# Fitting a minibinder to a Spo0A homolog

Exposed hydrophobic groups interspersed with charged and polar ones pose a chemical problem: a binder has to cover the greasy parts without stranding the polar parts away from water. Such was the site on this target, a clostridial stage 0 sporulation protein A homolog, and the starting design was a 90-residue helical minibinder.

Target sequence: MEIIICDDNLSERSLMVDYILKWASEKHLEIQINTCKDWMELAAALEGREWDIVIVSLDGVRGLDTASSAQPLSRRLIWISDLDFGVQAYRMCVSYFFMKPVSCQKMQRALECALKGQGTT

Starting binder sequence: SLSEEEIEEIIEKKIKNASPELSQLLEYYKVKRREYLEAKASGNFSEEEIKKKRDKVFEILGFLKDQAERDGDPEVKKFVDKLFKKLEKE

In silico complex, binder last:
């Protein structure tokens, strides 16, 4: 299972990697996690291969723009924002949306909902 | 019909009282509309590139419409509908 995280906050990105590794261990899943910092790097990664899960965790409308651009290129998109863009996430048909702060429980729920199909719980 | 100057004035006035989400979406609209208009006026972009920029502005208007409905702001909703109609004619 291949996951890419787009986040320019290094501490937050490291926490997300740890939470995902914990989740994968508990599910007995073999995973690979890649990271990037912005849309330019994410677009290059999406062009190069397919990803099982794409995570966009950039703040404000920069995150919205990145999520909107990534959505048609992604099997499953998780969008994490500092703002309540839930109605935009619904229009965009992302697999799961949640607001910061990132926690282990929120990340686990997002991963499980995204893998079950549409992000309804 | 609204001029670009009138549109910008309405946006700047609304941003002062808008939710954080609506304010950021309005600023974003301004940026992407300017990029679209500049690209169209420059003559340096293909028809496909101009269409892609126009489609981005349409998408942001959709985000604005949903946010105005969520915020319960019929004045902004009516304003966004006018922007849709203006863009459709372009």
């Amino acid at each position: 299972m291949e996951i890419i995280i787009c986040d320019d906050n290094l501490s937050e990105r490291s926490l997300m990697v740890d939470y995902i590794l914990k989740w994968a261990s508990e599910k007995h899943l073999e995973i690979q996690i890649n990271t990037c910092k912005d849309w330019m790097e994410l677009a290059a990664a999406l062009e190069g291969r397919e990803w099982d899960i794409v995570i966009v965790s950039l703040d404000g409308v920069r995150g919205l723009d990145t999520a909107s651009s990534a959505q048609p290129l992604s099997r499953r998109l998780i969008w994490i924002s500092d703002l309540d863009f839930g109605v935009q996430a619904y229009r965009m048909c992302v697999s799961y949306f949640f607001m910061k702060p990132v926690s282990c429980q929120k990340m686990q729920r997002a991963l499980e909902c995204a893998l079950k199909g549409q992000g309804t719980t | 019909s609204l001029s670009e100057e009138e549109i910008e004035e309405i946006i700047e006035k609304k941003i002062k009282n808008a939710s954080p989400e609506l304010s950021q979406l309005l600023e974003y609209y301004k940026v992407k509309r300017r990029e679209y208009l500049e690209a169209k006026a420059s003559g340096n972009f293909s028809e496909e590139e101009i269409k892609k920029k126009r489609d981005k502005v349409f998408e942001i208007l959709g985000f604005l419409k949903d946010q105005a409905e969520r915020d319960g702001d019929p004045e902004v909703k009516k304003f966004v509908d006018k922007l849709f109609k203006k863009l459709e004619k372009e």

The target offered V61, L64, V87 and M92 on helices and L83 and F85 in a loop, alongside charged D65, D84 and R91 and polar S68 and Q88. The binder faced them with its second and third helices.

All structures and effects described here came from computation, and none was measured in the laboratory. Each mutant was compared with the reference, the best design up to that point. Substituted positions always belong to the binder.

## Mutant 1

Changing Y to Q at position 28, K to W at 56, F to Y at 63 and D to Q at 66 was predicted to be very harmful. In the starting design, Y28 and K56 had engaged target D65, F63 had rested against target L64 and M92, and D66 had paired with target R91. The mutant could not be placed reliably, perhaps because it gave up charge pairs on both sides of the site.

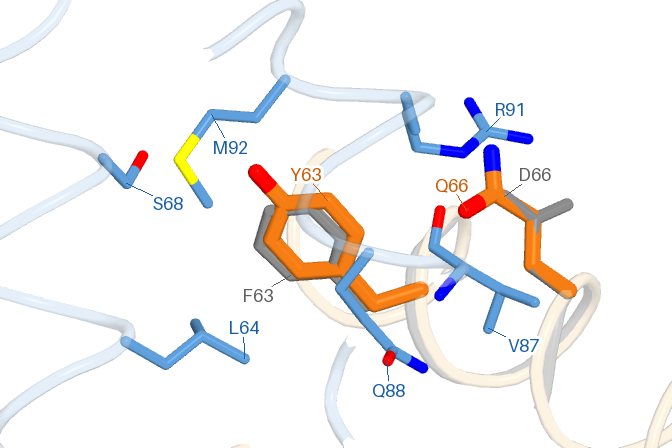
F to Y at 63 and D to Q at 66, overlaid on the reference pose near target L64, Q88 and R91, with old side chains gray, new ones orange and target residues blue. Throughout, dashed lines are the polar contacts of just the one model drawn; the discussion ignores those that don't recur across predictions.

## Mutant 2

Together, E to A at position 12 and Y to L at 28 were predicted to be helpful. Position 12, on the first helix, had no persistent target contact before or after. L28 still lay against target V61 but lost the tyrosine's hydrogen bond to target D65, which gained a salt bridge with binder K32. The smaller side chain may have made room for that pairing, although neither substitution was tested alone. This mutant became the reference.

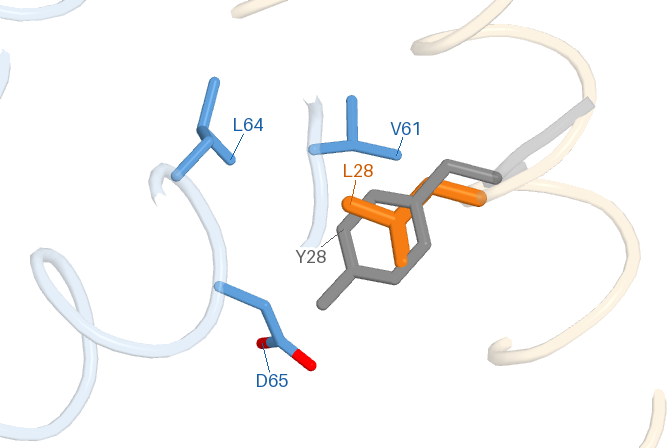
Y to L at 28, beside target V61, L64 and D65.

## Mutant 3

L to Q at position 25 with F to G at 63 was predicted to be severely harmful. L25 had covered target V61, L64 and F85, while F63 had spanned target L64, Q88, R91 and M92. No dependable binding mode emerged, plausibly because a polar amide and a glycine left this hydrophobic surface poorly covered.

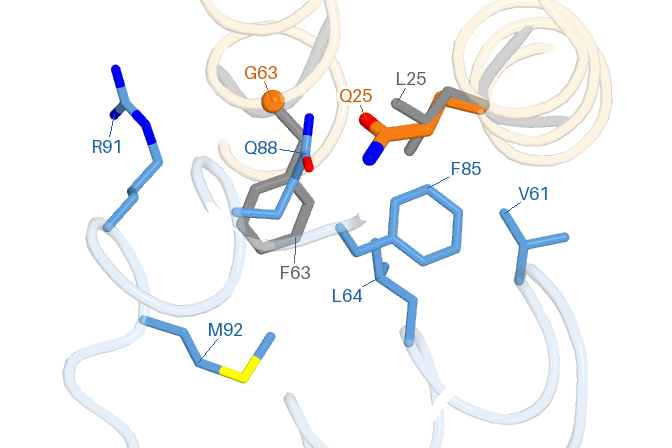
F to G at 63 and L to Q at 25, overlaid on the reference pose near target L64, F85 and M92.

## Mutant 4

A very harmful effect was predicted for Q to F at position 24 plus Q to E at 67. The glutamines had hydrogen-bonded to the target's V61 backbone and Q88, respectively, and the mutant's placement was uncertain. Phenylalanine may have been too bulky, while glutamate could not donate a hydrogen bond and brought a negative charge near target D84.

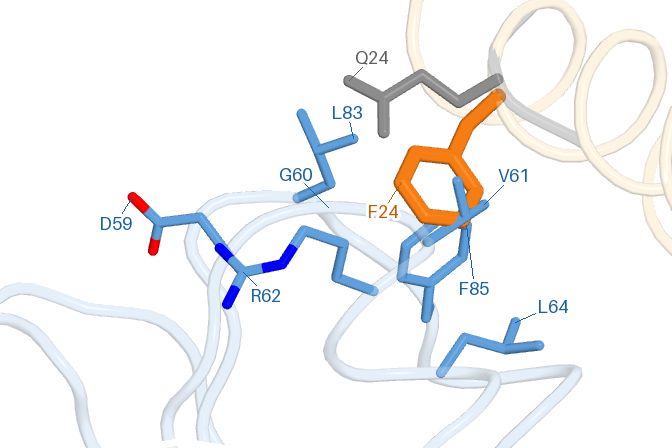
Q to F at 24, overlaid on the reference pose near target G60, V61, L83 and F85.

## Mutant 5

Replacing Q with H at position 24 and R with Q at 70 was predicted to be strongly harmful. H24 stayed against target V61 and L83 but lost the backbone hydrogen bond. Q70 only grazed target V87, whereas arginine had held target D84 by both side chain and backbone. Losing that grip was a likely cost, though the two effects could not be separated.

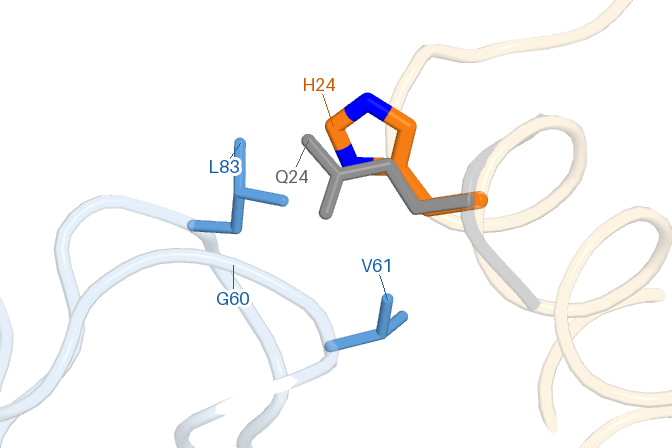
Q to H at 24, beside target G60, V61 and L83.

## Mutant 6

E to Q at position 59 and G to F at 62 were predicted to be harmless, leaving the design about level. Position 59 lost its hydrogen bond to target S68, while F62 leaned on target R91, which glycine had hardly reached. The changes may have offset each other, or both may have mattered little. The reference was kept.

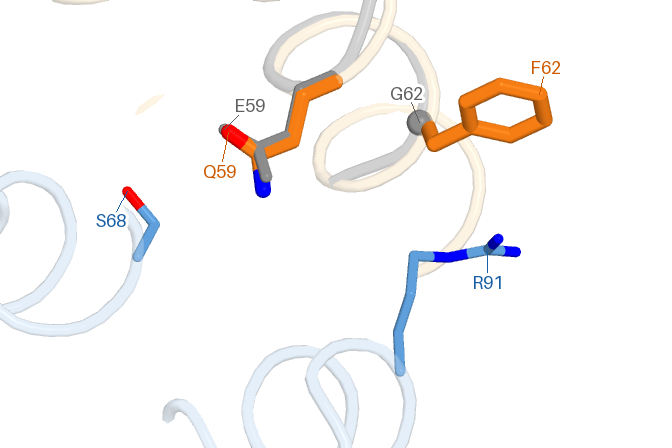
E to Q at 59 and G to F at 62, beside target S68 and R91.

## Mutant 7

The pairing of F to A at position 63 with R to M at 70 was predicted to be highly harmful. A63 kept the backbone hydrogen bond to target Q88 but lost all of the ring's packing. M70 touched target V87 but no longer bonded to target D84. The surviving contacts apparently could not make up for the missing ring and charge.

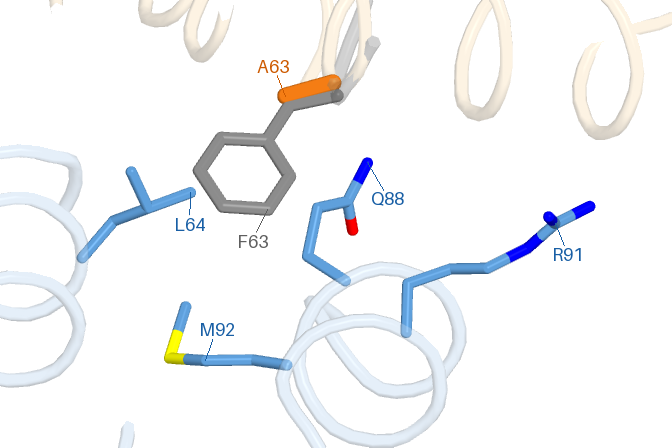
F to A at 63, among target L64, Q88, R91 and M92.

## Mutant 8

E to H at position 21, L to A at 25, K to A at 56 and Q to E at 67 were jointly predicted to be very harmful. E21 and L25 had lain against the target loop around F85, K56 had bonded to target D65 and S68, and Q67 to target Q88. With changes across the whole interface and no trustworthy model of the complex, no single cause stood out.

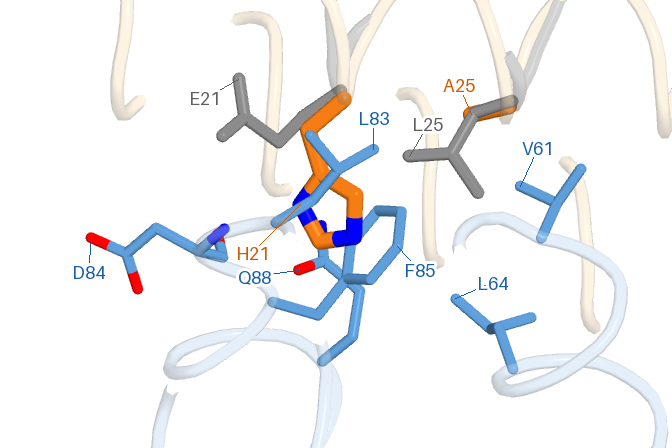
E to H at 21 and L to A at 25, overlaid on the reference pose near target L83, D84 and F85.

## Mutant 9

Substituting L to K at position 28, F to L at 63, Q to E at 67 and R to W at 70 was predicted to be severely harmful. The binder's position became uncertain. Possible reasons included a charge beside target V61, a smaller side chain over target L64 and M92, and altered partners for target Q88 and D84.

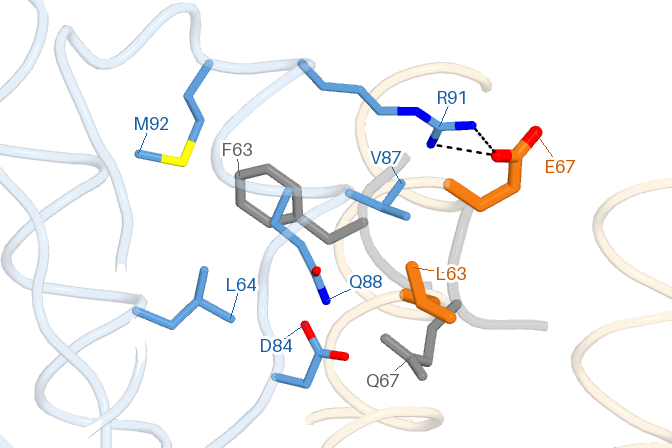
F to L at 63 and Q to E at 67, near target L64, D84, Q88 and M92.

## Mutant 10

E to M at position 21 with K to N at 32 was also predicted to be very harmful. E21 had hydrogen-bonded to the target's D84 backbone, and K32 had paired with target D65. The complex was not modelled convincingly, perhaps because methionine lacks a good hydrogen-bonding group and asparagine is short and uncharged.

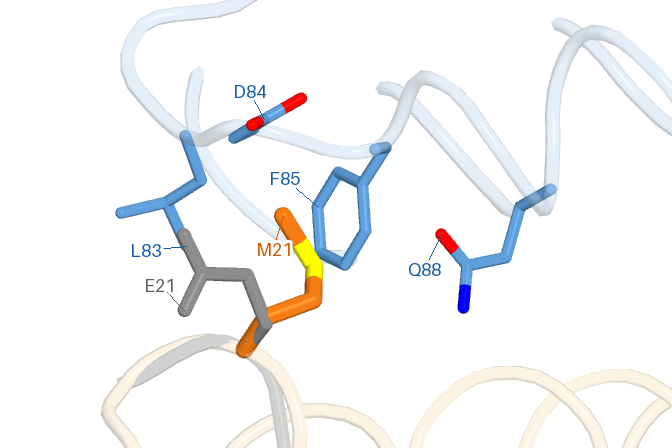
E to M at 21, overlaid on the reference pose near target L83, D84 and F85.

## Mutant 11

The set of Q to H at position 24, L to F at 25, L to W at 28 and R to K at 70 was predicted to be strongly harmful. No reliable arrangement was found. Three rings may have crowded the surface around target V61, and lysine, though still positive, lacks the broad guanidinium group with which R70 had held target D84.

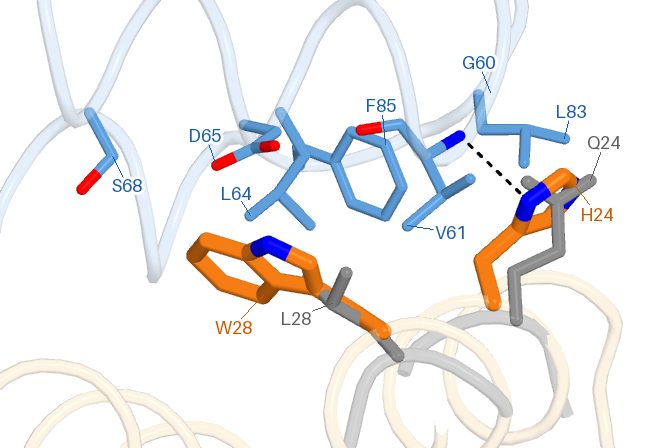
Q to H at 24 and L to W at 28, near target V61, L64 and D65.

## Mutant 12

E to Q at position 21, Q to V at 24, L to I at 25 and E to L at 59 were together predicted to be helpful. Q21 kept the hydrogen bond to the target's D84 backbone without placing a negative charge beside that acid. V24 gave up its predecessor's hydrogen bond and nestled against target G60, V61 and F85. I25 retained target L64 and F85 and exchanged V61 for Q88. L59 lost the bond to target S68, merely brushing it and R91.

Elsewhere, binder P20 reached target L83 and binder L28 reached target L64 and D65, while binder R70 lost some packing but stayed bonded to D84. Compact branched side chains may have seated the second helix better, but the credit belonged to the whole set. This mutant became the reference.

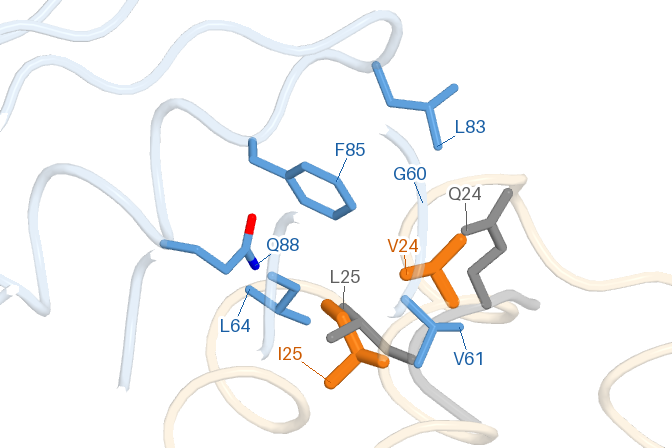
Q to V at 24 and L to I at 25, against target G60, V61, L64 and F85.

## Mutant 13

Changing I to L at position 25, L to K at 28, K to R at 56 and Q to L at 67 was predicted to be highly harmful, and left the binding mode unresolved. Leucine had served at 25 before, so suspicion fell on the others. K28 put a charge near target V61 and L64, R56 altered the partner of target D65, S68 and S69, and L67 could not hydrogen-bond to target Q88.

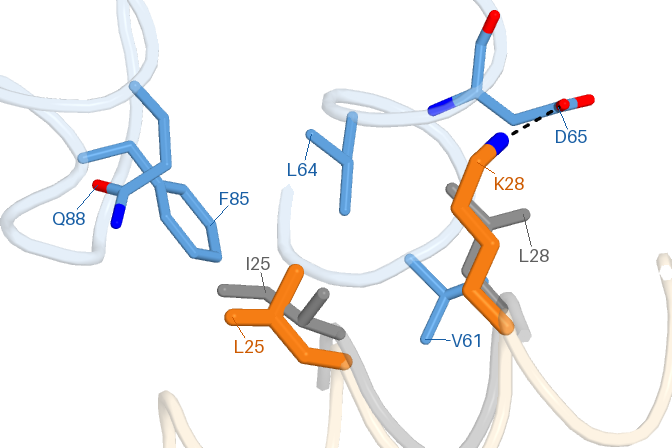
L to K at 28 and I to L at 25, near target V61, L64, D65 and F85.

## Mutant 14

A very harmful result was predicted for F to R at position 63 with R to K at 70. The binder could not be located with confidence. Arginine replaced the ring that had covered target L64 and M92 and may have been repelled by target R91, while lysine may have been a poorer partner for target D84.

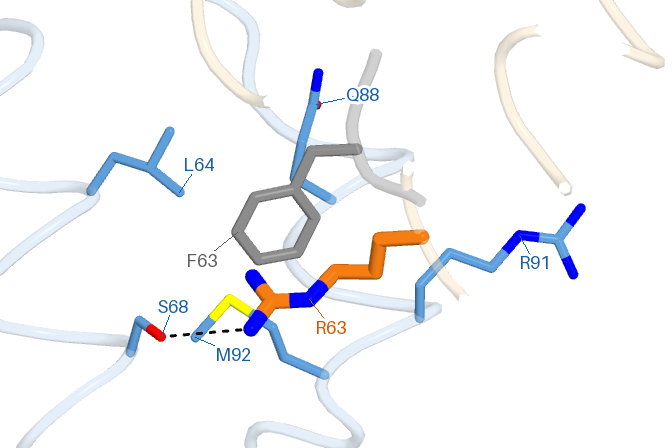
F to R at 63, near target L64, R91 and M92.

## Mutant 15

L to R at position 28 and D to Y at 66 were predicted to be severely harmful, yielding no dependable complex. Although target D65 was nearby, arginine probably suited target V61 and L64 less well than leucine had. Tyrosine also removed the charge that had paired with target R91.

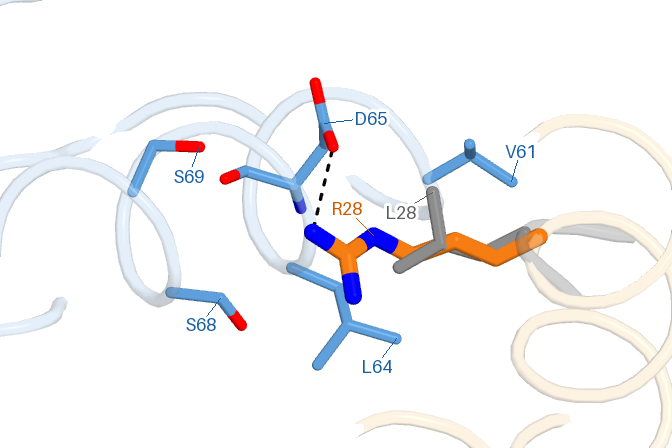
L to R at 28, near target V61, L64 and D65.

## Mutant 16

V to R at position 24 combined with K to L at 56 was predicted to be strongly harmful, with the binder's placement in doubt. A long cation may have fitted badly where valine had met target G60, V61 and F85. Leucine could not reproduce lysine's polar bonds to target D65, S68 and S69.

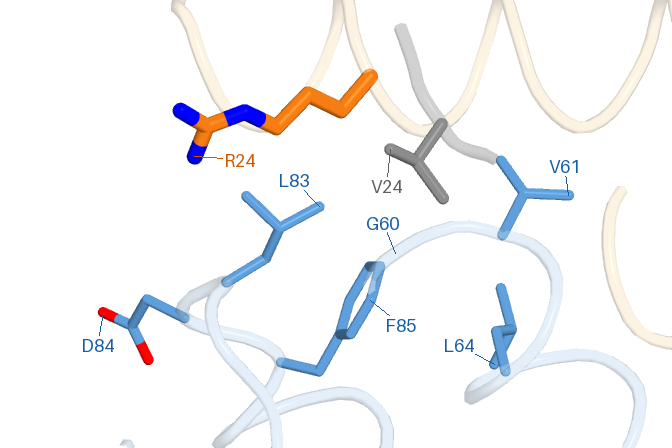
V to R at 24, near target G60, V61 and F85.

## What the predictions favored

Mutant 12 was the best design overall, with a confidently modelled interface and a predicted improvement over the start. It carried A12 and L28 from mutant 2, plus Q21, V24, I25 and L59.

Final binder sequence: SLSEEEIEEIIAKKIKNASPQLSVILELYKVKRREYLEAKASGNFSEEEIKKKRDKVFLILGFLKDQAERDGDPEVKKFVDKLFKKLEKE

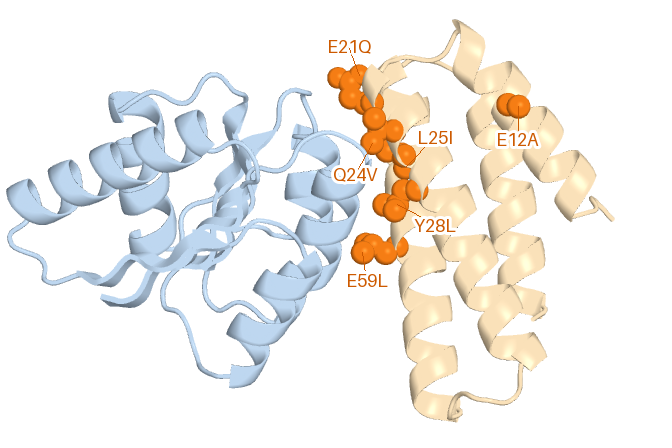
The final complex, with the target pale blue, the binder pale orange and side chains that differ from the start as orange spheres.

Because substitutions always came in groups, preferences at single positions remained inferences. On the binder's second helix, the predictions favored compact aliphatic side chains at 24, 25 and 28 over target V61, L64 and F85, and a hydrogen-bonding residue such as glutamine at 21. On the third, they favored phenylalanine at 63, covering target L64 and M92.

Around this core, the favored design had matched polar partners: binder K32 and K56 for target D65, binder D66 for target R91, binder Q67 for target Q88 and binder R70 for target D84. Binder positions 59 and 62 appeared more tolerant.

The predictions argued against introducing bulky rings or charges at 24 and 28, shrinking or charging 63, and replacing those polar partners, even with a residue of the same charge.